Reading an antibody interface on a Rhodanobacteraceae integrase

The surface this antibody covers is made of short stretches of helix and the loops leading into them, with charged side chains set among hydrophobic ones. It belongs to an integrase from Rhodanobacteraceae, possibly a single domain of that protein. All structures and outcomes here are predictions from a model, and none has been checked by experiment.

Target sequence: MTLRKPHSGKYLRPASEIALQSEQRLHKSLVRIGNDAAHYLRCFRTAHGRQLALNRVNAGIYVWTEAVWEHAPNRFQTMRKKRYTEHQPRIATLEANAARLYKGNPADYWCFPTLGDLDAFTDWYKAL

Starting antibody Fv: VH: EVQLQQSGPELVKPGASVKMSCKASGYTITDYSMHWVKQKPGQGLEWIGYIITNTGDTKYNEKFKGKATLTSDKSSSTAYMELSSLTSEDSAVYYCARDWNLEYWGQGTLVTVSA VL: DIVMTQSPATLSVTPGDRVSLSCRASQSVSRFLHWYRQKSHESPRLLIKYATKLESGIPSRFSGSGSGSDFTLSINSVEPEDVGVYYCQNDYSVELTFGSGTKLEIK

Here is the predicted structure of the unmutated complex.
């Protein structure tokens, strides 16, 4: 699916600066998975097979993970934006790119206020 | 190179207020939270609170609610702490430190409360 | 609040000694435990982050171990410049807490 084109061609919302910085940090720490051409998400897995997906176009650090809330350190409690039950619909791009985060599985959606928070969370998440 | 440069020492009277600064260089201040720590002479470290410099959100140690106020200014890359209603118990060195693991520290601001 | 208990309070050593400093948390903090050294008249300096990760620029004689509630900072051959007060700190919770410190001094 393409966005509506204003006057001259395809228009896709560009990746945000903070998302590009986040992607670089995640790439150093996790294994890249999914379609390299996907515009709105960048997906990763840990060495233990858990998946994580970064939203590329939001003006902030928005991340999908497997449902890990019950085990997450207290400091991350205010950063979880939504818990998805296995039946709740969510962005279709996850199906092809990070299937463990898609409908059929519970998942968590996070907003990290800073790159420092993303780093600390990722360090914890990859050890699960 | 990351640096946190704090404002100079303050000599103040009981009941007054003081506002100190912590200027960040070598990184973008909104990329990390800023924490503040108190150390009385010859004593240990006591966490005051933090500010999420990106959003302005703050959290305070209960002991410092109503005493300390944390703010920041993205355009000047500076975080601030104001201490109000000063008493001799507020005489201490106050540090700013970057992020939750306190990776970089300012040099400290000495506050002396004297009649 | 998570209480951090450090021991011993003071440790007197000879240069070249191997030393270990203990930090215990009142509940599990996972690996969210950091170590600092504060030399006289200086700001604290991060030595070890996340229990075991040596901070850039810190000599390799420093190491950290442990997870959960019991943590150790080790110096495998103490040098005179290592005198100071060592603090542990957790950031598992939204409220940071420090241990009371271990003073390392030369005999």
């Amino acid at each position: 699916m393409t966005l509506r084109k204003p006057h001259s061609g395809k228009y896709l919302r560009p990746a945000s600066e903070i998302a590009l910085q986040s992607e670089q940090r995640l790439h150093k720490s996790l294994v890249r998975i999914g379609n390299d051409a996907a515009h709105y998400l960048r997906c990763f897995r840990t060495a233990h097979g858990r998946q994580l997906a970064l939203n590329r176009v939001n003006a902030g650090i928005y991340v999908w993970t497997e449902a890990v809330w019950e085990h997450a350190p207290n400091r991350f409690q205010t950063m979880r934006k939504k818990r998805y039950t296995e039946h709740q619909p969510r962005i279709a791009t996850l199906e092809a790119n990070a299937a463990r985060l898609y409908k059929g599985n519970p998942a968590d959606y996070w907003c990290f206020p800073t790159l420092g928070d993303l780093d600390a969370f990722t360090d914890w998440y990859k050890a699960l | 190179e990351v640096q946190l440069q704090q404002s100079g020492p303050e000599l103040v009277k009981p009941g007054a207020s003081v506002k100190m600064s912590c200027k960040a260089s070598g990184y973008t201040i909104t990329d990390y939270s800023m924490h503040w720590v108190k150390q009385k002479p010859g004593q240990g470290l006591e966490w005051i609170g933090y500010i999420i410099t990106n959003t302005g959100d703050t959290k305070y140690n209960e002991k410092f609610k109503g005493k300390a106020t944390l703010t920041s200014d993205k355009s000047s890359s500076t975080a601030y702490m104001e201490l109000s209603s000063l008493t001799s118990e507020d005489s201490a060195v106050y540090y700013c430190a970057r992020d939750w693991n306190l990776e970089y520290w300012g040099q400290g601001t000495l506050v002396t409360v004297s009649a | 609040d998570i209480v951090m208990t450090q021991s011993p309070a003071t440790l007197s050593v000879t240069p070249g000694d191997r030393v270990s400093l203990s930090c215990r948390a009142s509940q599990s903090v996972s690996r969210f435990l950091h170590w600092y050294r504060q030399k006289s008249h200086e700001s604290p300096r991060l030595l070890i982050k996340y229990a075991t990760k040596l901070e850039s620029g810190i000599p390799s004689r420093f190491s950290g171990s442990g997870s959960g509630s019991d943590f150790t900072l080790s110096i495998n051959s103490v040098e005179p410049e290592d005198v100071g007060v060592y603090y542990c700190q957790n950031d598992y919770s939204v409220e940071l807490t420090f241990g009371s410190g271990t003073k390392l001094e030369i005999k």

Residues are numbered sequentially along each chain, not by an antibody scheme. Binder residues carry VH or VL, and all others belong to the target. At the start, VH lies against the target's Pro113 to Asp117 and reaches Arg25. VL covers Pro73 to Phe76 and the helix bearing Asp123 and Trp124, and both chains meet Arg75. Each mutant is built on the best design so far and compared with it.

Q: VH Ser33, in CDR-H1, only grazes the target's Thr114. What does VH p.Ser33Gly do?

A: It is strongly disfavored by the calculation, and the starting design stays. The mutant has no reliable pose from which to read contacts. So faint a contact does not explain so large a loss, though glycine may loosen the loop.

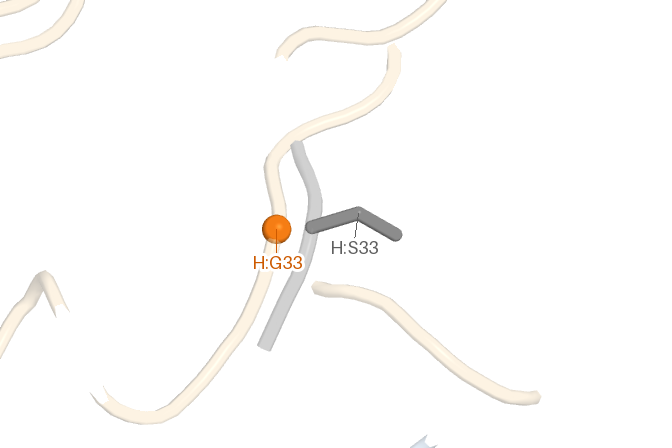
VH p.Ser33Gly laid onto the earlier pose, with the old side chain gray and the new one orange; target residues, blue in these close-ups, are too distant to be drawn here. Only one of the repeated predictions is pictured each time, with dashes for its possible hydrogen bonds; only those that persist from model to model count as bonds in the text.

Q: VH Asn101, in CDR-H3, has no lasting contact with the target, and VL Ser93, in CDR-L3, brushes Asn74 and Arg75. How do VH p.Asn101Pro and VL p.Ser93Asn fare together?

A: The modelled interface deteriorates sharply, and the pair is dropped. The antibody cannot be placed with confidence. Proline restricts the backbone and could distort CDR-H3, but this mutant cannot separate the two mutations.

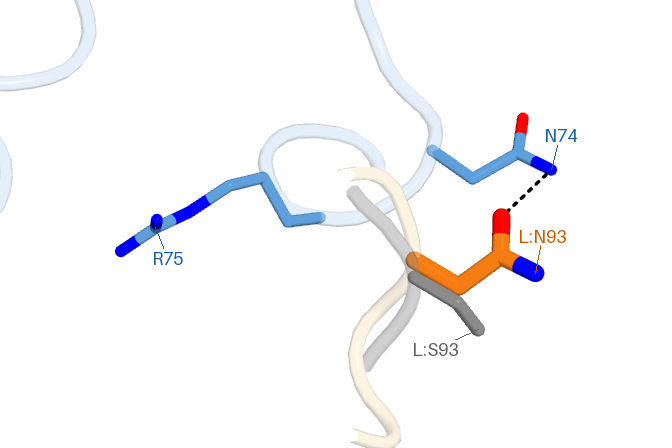
VL p.Ser93Asn with the target's Asn74 and Arg75.

Q: VH Trp100, in CDR-H3, rests against the target's Arg75 and hydrogen bonds to Asp117. What follows from VH p.Trp100Pro?

A: It is predicted to be highly deleterious, so the starting design remains. No dependable pose emerges. Proline cannot donate a hydrogen bond and may force the loop into an unsuitable shape.

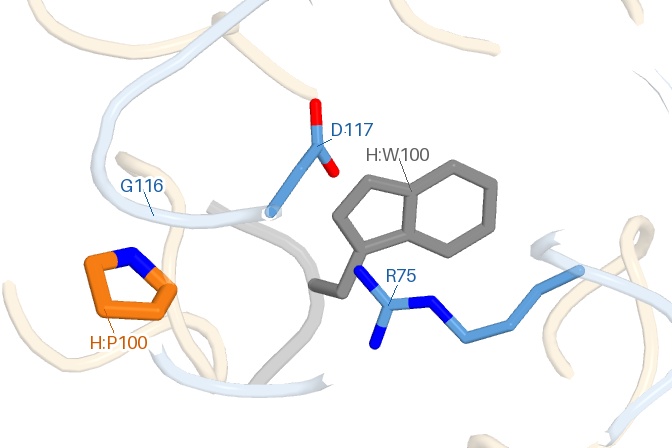
VH p.Trp100Pro laid onto the earlier pose, with the target's Arg75, Gly116 and Asp117.

Q: VH Asp31, in CDR-H1, lies against the target's Leu115 and makes backbone hydrogen bonds with Leu115 and Gly116. What if VH p.Asp31Met is combined with VH p.Trp100Ser, replacing the ring that meets Arg75 and Asp117?

A: The modelled interface improves, and this becomes the best design so far. VH Met31 keeps the backbone bond to Leu115 and packs against Glu17, Ile18, Gln21 and Leu115. VH Ser100 hydrogen bonds to Arg75. Nearby, VH Ile52 gains contact with Thr114, and VH Asp99 no longer sits close to the like-charged Asp117.

A flexible, nonpolar chain plausibly suits the Ile18 and Leu115 patch better than a carboxylate, while serine offers Arg75 a compact polar partner. Neither mutation can be credited alone.

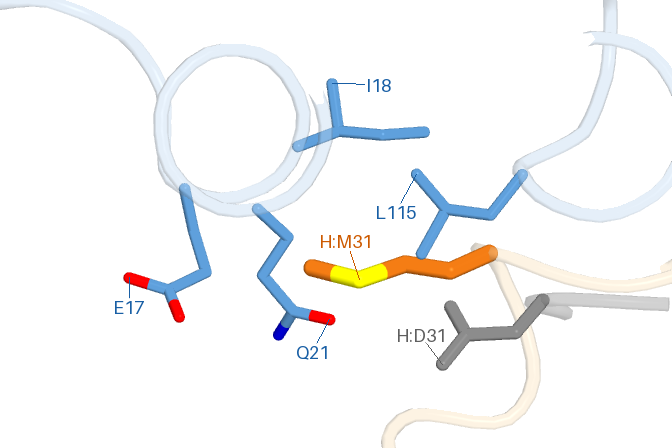
VH p.Asp31Met with the target's Glu17, Ile18, Gln21 and Leu115.

Q: VH Ser33 still makes only glancing contact with the target's Thr114. What is the effect of VH p.Ser33Arg?

A: It is predicted to be neutral and is not carried forward. VH Arg33 forms a salt bridge with Asp117 but also approaches the positive Arg75. The bond from VH Ser100 to Arg75 disappears, as does the packing of VH Ile52 on Thr114. The gain and the losses probably cancel.

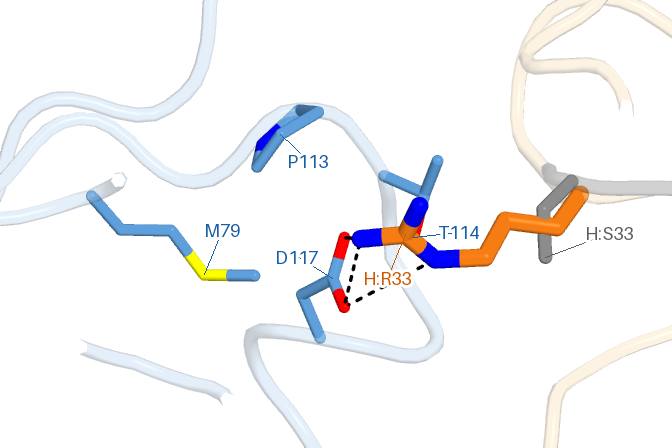
VH p.Ser33Arg with the target's Met79, Pro113, Thr114 and Asp117.

Q: VL Tyr50, in CDR-L2, sits on the target's Ala120 and Asp123, while VL Ser93 skims Asn74 and Arg75. What comes of pairing VL p.Tyr50Trp with VL p.Ser93Asn?

A: The pair is predicted to boost binding, and both mutations are kept. VL Trp50 extends the packing to Asp119. VL Asn93 hydrogen bonds to Asn74, and VL Tyr92 gains a backbone bond to that same residue. VL Lys53 loses its salt bridge with Asp123, but also its closeness to the like-charged Lys126.

The broader ring may cover the helix better, and the amide may steady CDR-L3, though their shares are unknown. Since asparagine is accommodated here, proline looks the likelier cause of the earlier loss with VH p.Asn101Pro.

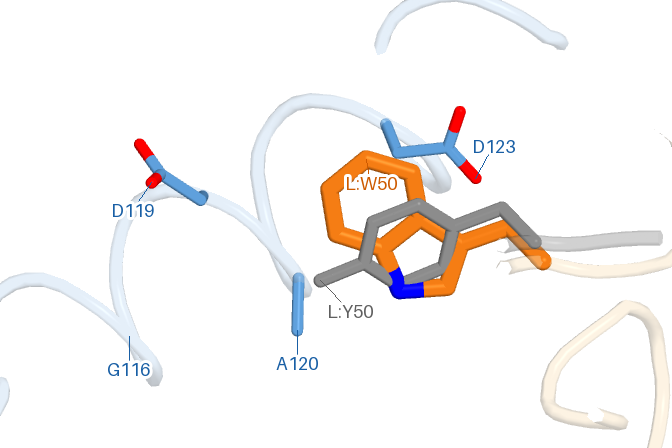
VL p.Tyr50Trp with the target's Gly116, Asp119, Ala120 and Asp123.

Q: VL Asn93 now hydrogen bonds to the target's Asn74. How does VL p.Asn93Arg compare?

A: The calculation disfavors it, and asparagine stays. Arginine leans on Asn74 without the hydrogen bond, and VL Tyr92 loses its backbone bond there too. A short amide seems better matched to this partner than a long, charged chain.

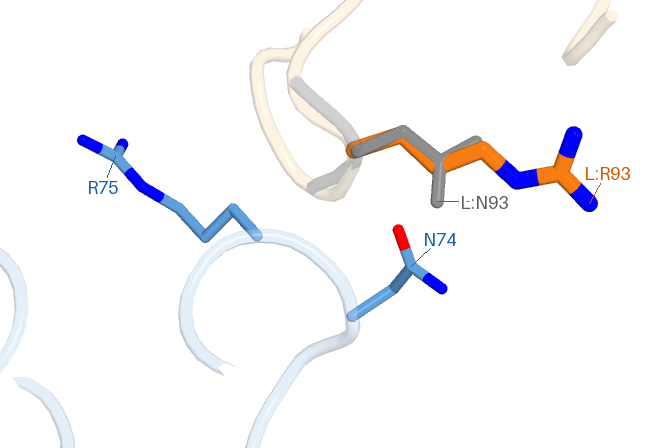
VL p.Asn93Arg with the target's Asn74 and Arg75.

Q: VL Val94, in CDR-L3, makes only light contact with the target's Arg75. What happens with VL p.Val94Phe?

A: Predicted binding diminishes, so valine is retained. The ring packs against Arg75 and Thr78, but the backbone bond between VL Tyr92 and Asn74 is lost. The added bulk may shift the loop, costing more than the new packing returns.

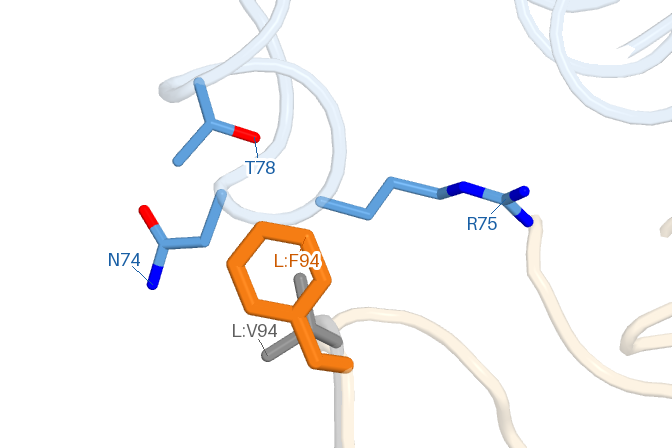
VL p.Val94Phe with the target's Asn74, Arg75 and Thr78.

Q: VH Ser100 hydrogen bonds to the target's Arg75, and VL Trp50 covers Asp119, Ala120 and Asp123. What results from VH p.Ser100Trp together with VL p.Trp50His?

A: The modelled interface deteriorates greatly, and neither mutation is kept. VH Trp100 recovers its packing on Arg75 and its bond to Asp117, and VL Lys53 regains its salt bridge with Asp123. VL His50, however, hardly reaches Ala120 and Asp123. Lost coverage of the helix is a plausible cause, but removing the serine may contribute as well.

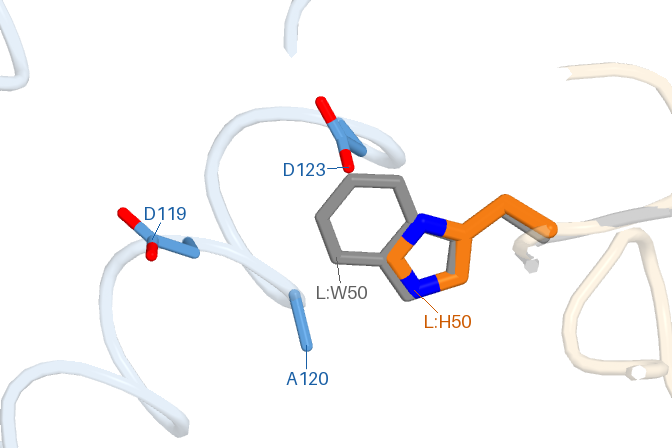
VL p.Trp50His with the target's Asp119, Ala120 and Asp123.

Q: VL Phe32, in CDR-L1, packs against the target's Pro73, Arg75, Phe76, Ala120 and Trp124. What does VL p.Phe32Leu do?

A: It is predicted to be beneficial and joins the best design so far. Leucine packs only against Pro73 and Arg75, so the contacts do not explain the gain. Perhaps the ring is crowded in this space, and a smaller hydrophobic side chain fits with less strain.

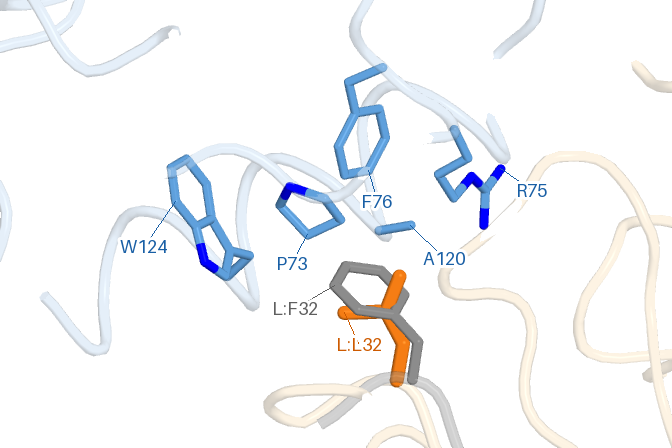
VL p.Phe32Leu with the target's Pro73, Arg75, Phe76, Ala120 and Trp124.

Q: VH Met31 spans the target's Glu17, Ile18, Gln21 and Leu115, and VL Asn93 bonds to Asn74. How do VH p.Met31Leu and VL p.Asn93Ser fare?

A: Together they are predicted to diminish binding and are set aside. VH Leu31 keeps Ile18 and Leu115, including the backbone bond, but misses Glu17 and Gln21. VL Ser93 makes no hydrogen bond to Asn74, and VL Leu32 loses its packing on Arg75. Both new side chains have less reach, and either could account for the decline.

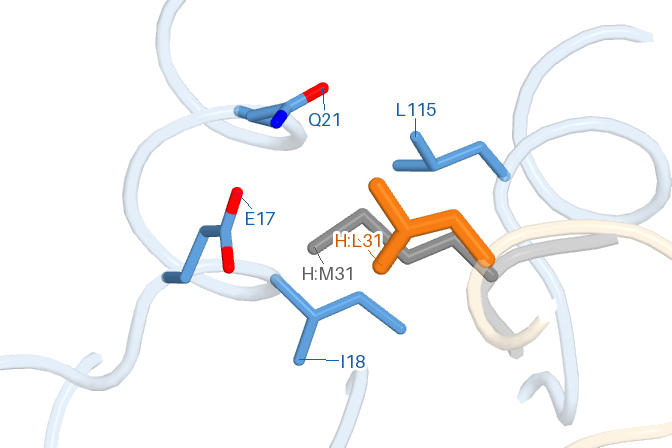
VH p.Met31Leu with the target's Glu17, Ile18, Gln21 and Leu115.

Q: VH Tyr32, in CDR-H1, hydrogen bonds to the target's Arg25 and rests on Leu115. What is the effect of VH p.Tyr32Lys?

A: The calculation strongly disfavors it, and tyrosine stays. Lysine makes neither contact and puts a positive charge near Arg25. Neighboring VH Met31 loses its packing on Glu17, Gln21 and Leu115 and meets Ile61 instead. Repulsion and the missing ring probably unseat this part of the loop.

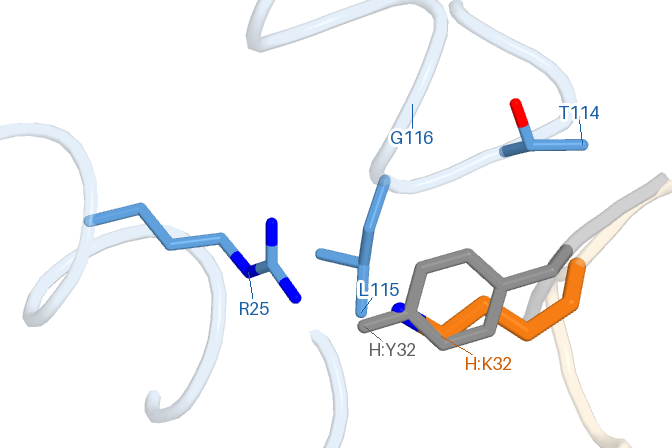
VH p.Tyr32Lys with the target's Arg25, Thr114, Leu115 and Gly116.

Q: VH Ile52, in CDR-H2, packs against the target's Pro113 and Thr114. How does VH p.Ile52Met compare?

A: It is predicted to be deleterious, so isoleucine remains. Methionine touches the same residues, leaving no explanation in the contacts. The stiffer, branched isoleucine may simply fit this loop more snugly.

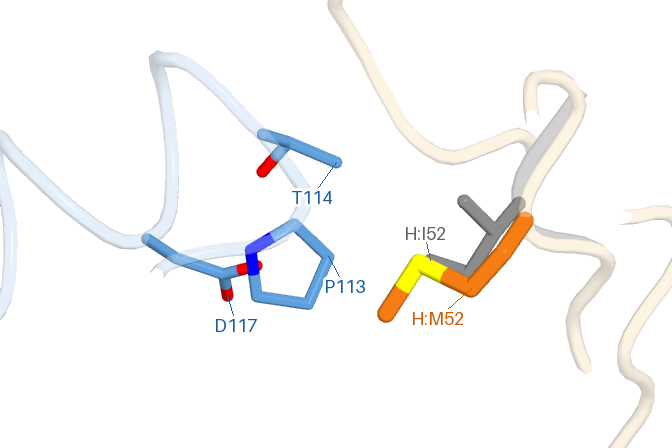
VH p.Ile52Met with the target's Pro113, Thr114 and Asp117.

Q: VH Ser33 continues to graze the target's Thr114. What follows from VH p.Ser33Asn?

A: The modelled interface deteriorates markedly, and serine is kept. Asparagine only brushes Thr114 and Asp117. VH Asp99 gains a hydrogen bond to the backbone of Gly116, while VH Ile52 loses its packing on Thr114. Size alone cannot be the reason, since the larger arginine is tolerated and the smaller glycine is not. Arginine's salt bridge may offset a disturbance that the other two leave uncompensated.

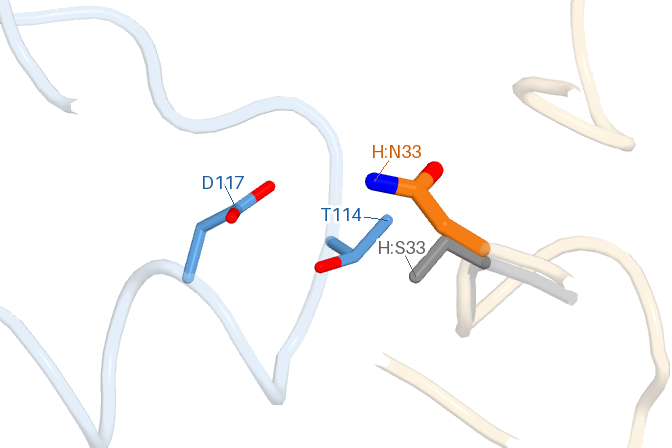
VH p.Ser33Asn with the target's Thr114 and Asp117.

The best design overall carries VH p.Asp31Met and p.Trp100Ser, with VL p.Phe32Leu, p.Tyr50Trp and p.Ser93Asn. The calculation favors it greatly over the start and models its interface with confidence.

Final sequence: VH: EVQLQQSGPELVKPGASVKMSCKASGYTITMYSMHWVKQKPGQGLEWIGYIITNTGDTKYNEKFKGKATLTSDKSSSTAYMELSSLTSEDSAVYYCARDSNLEYWGQGTLVTVSA VL: DIVMTQSPATLSVTPGDRVSLSCRASQSVSRLLHWYRQKSHESPRLLIKWATKLESGIPSRFSGSGSGSDFTLSINSVEPEDVGVYYCQNDYNVELTFGSGTKLEIK

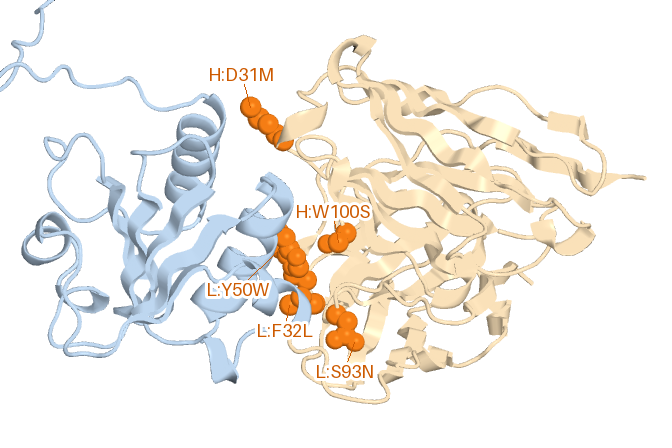
The whole final complex, with the target pale blue, the binder pale orange and the side chains that differ from the start as orange spheres.

On the VH side, the predictions favor a long, nonpolar side chain at VH 31, reaching from the target's Leu115 to Glu17, Ile18 and Gln21. They favor tyrosine at VH 32 for Arg25 and Leu115, and isoleucine at VH 52 against Pro113 and Thr114. The target's Arg75 is met from both chains, by a small hydrogen-bonding serine at VH 100 and a salt bridge from VL Asp91.

On the VL side, they favor a modest hydrophobic side chain at VL 32 beside Pro73 and Arg75, and a broad aromatic ring at VL 50 over Asp119, Ala120 and Asp123. A short amide at VL 93 suits Asn74, alongside the backbone bonds of VL Tyr92, while VL Arg31 pairs with Asp123. The choices at VH 31, VH 100 and VL 50 rest mainly on paired mutations and are individually less certain.

The predictions argue against proline in CDR-H3, positive charge facing Arg25, arginine at VL 93, a bulky ring at VL 94, and glycine or asparagine at VH 33. Throughout, they favor side chains that preserve their neighbors' contacts over ones that merely touch more of the target.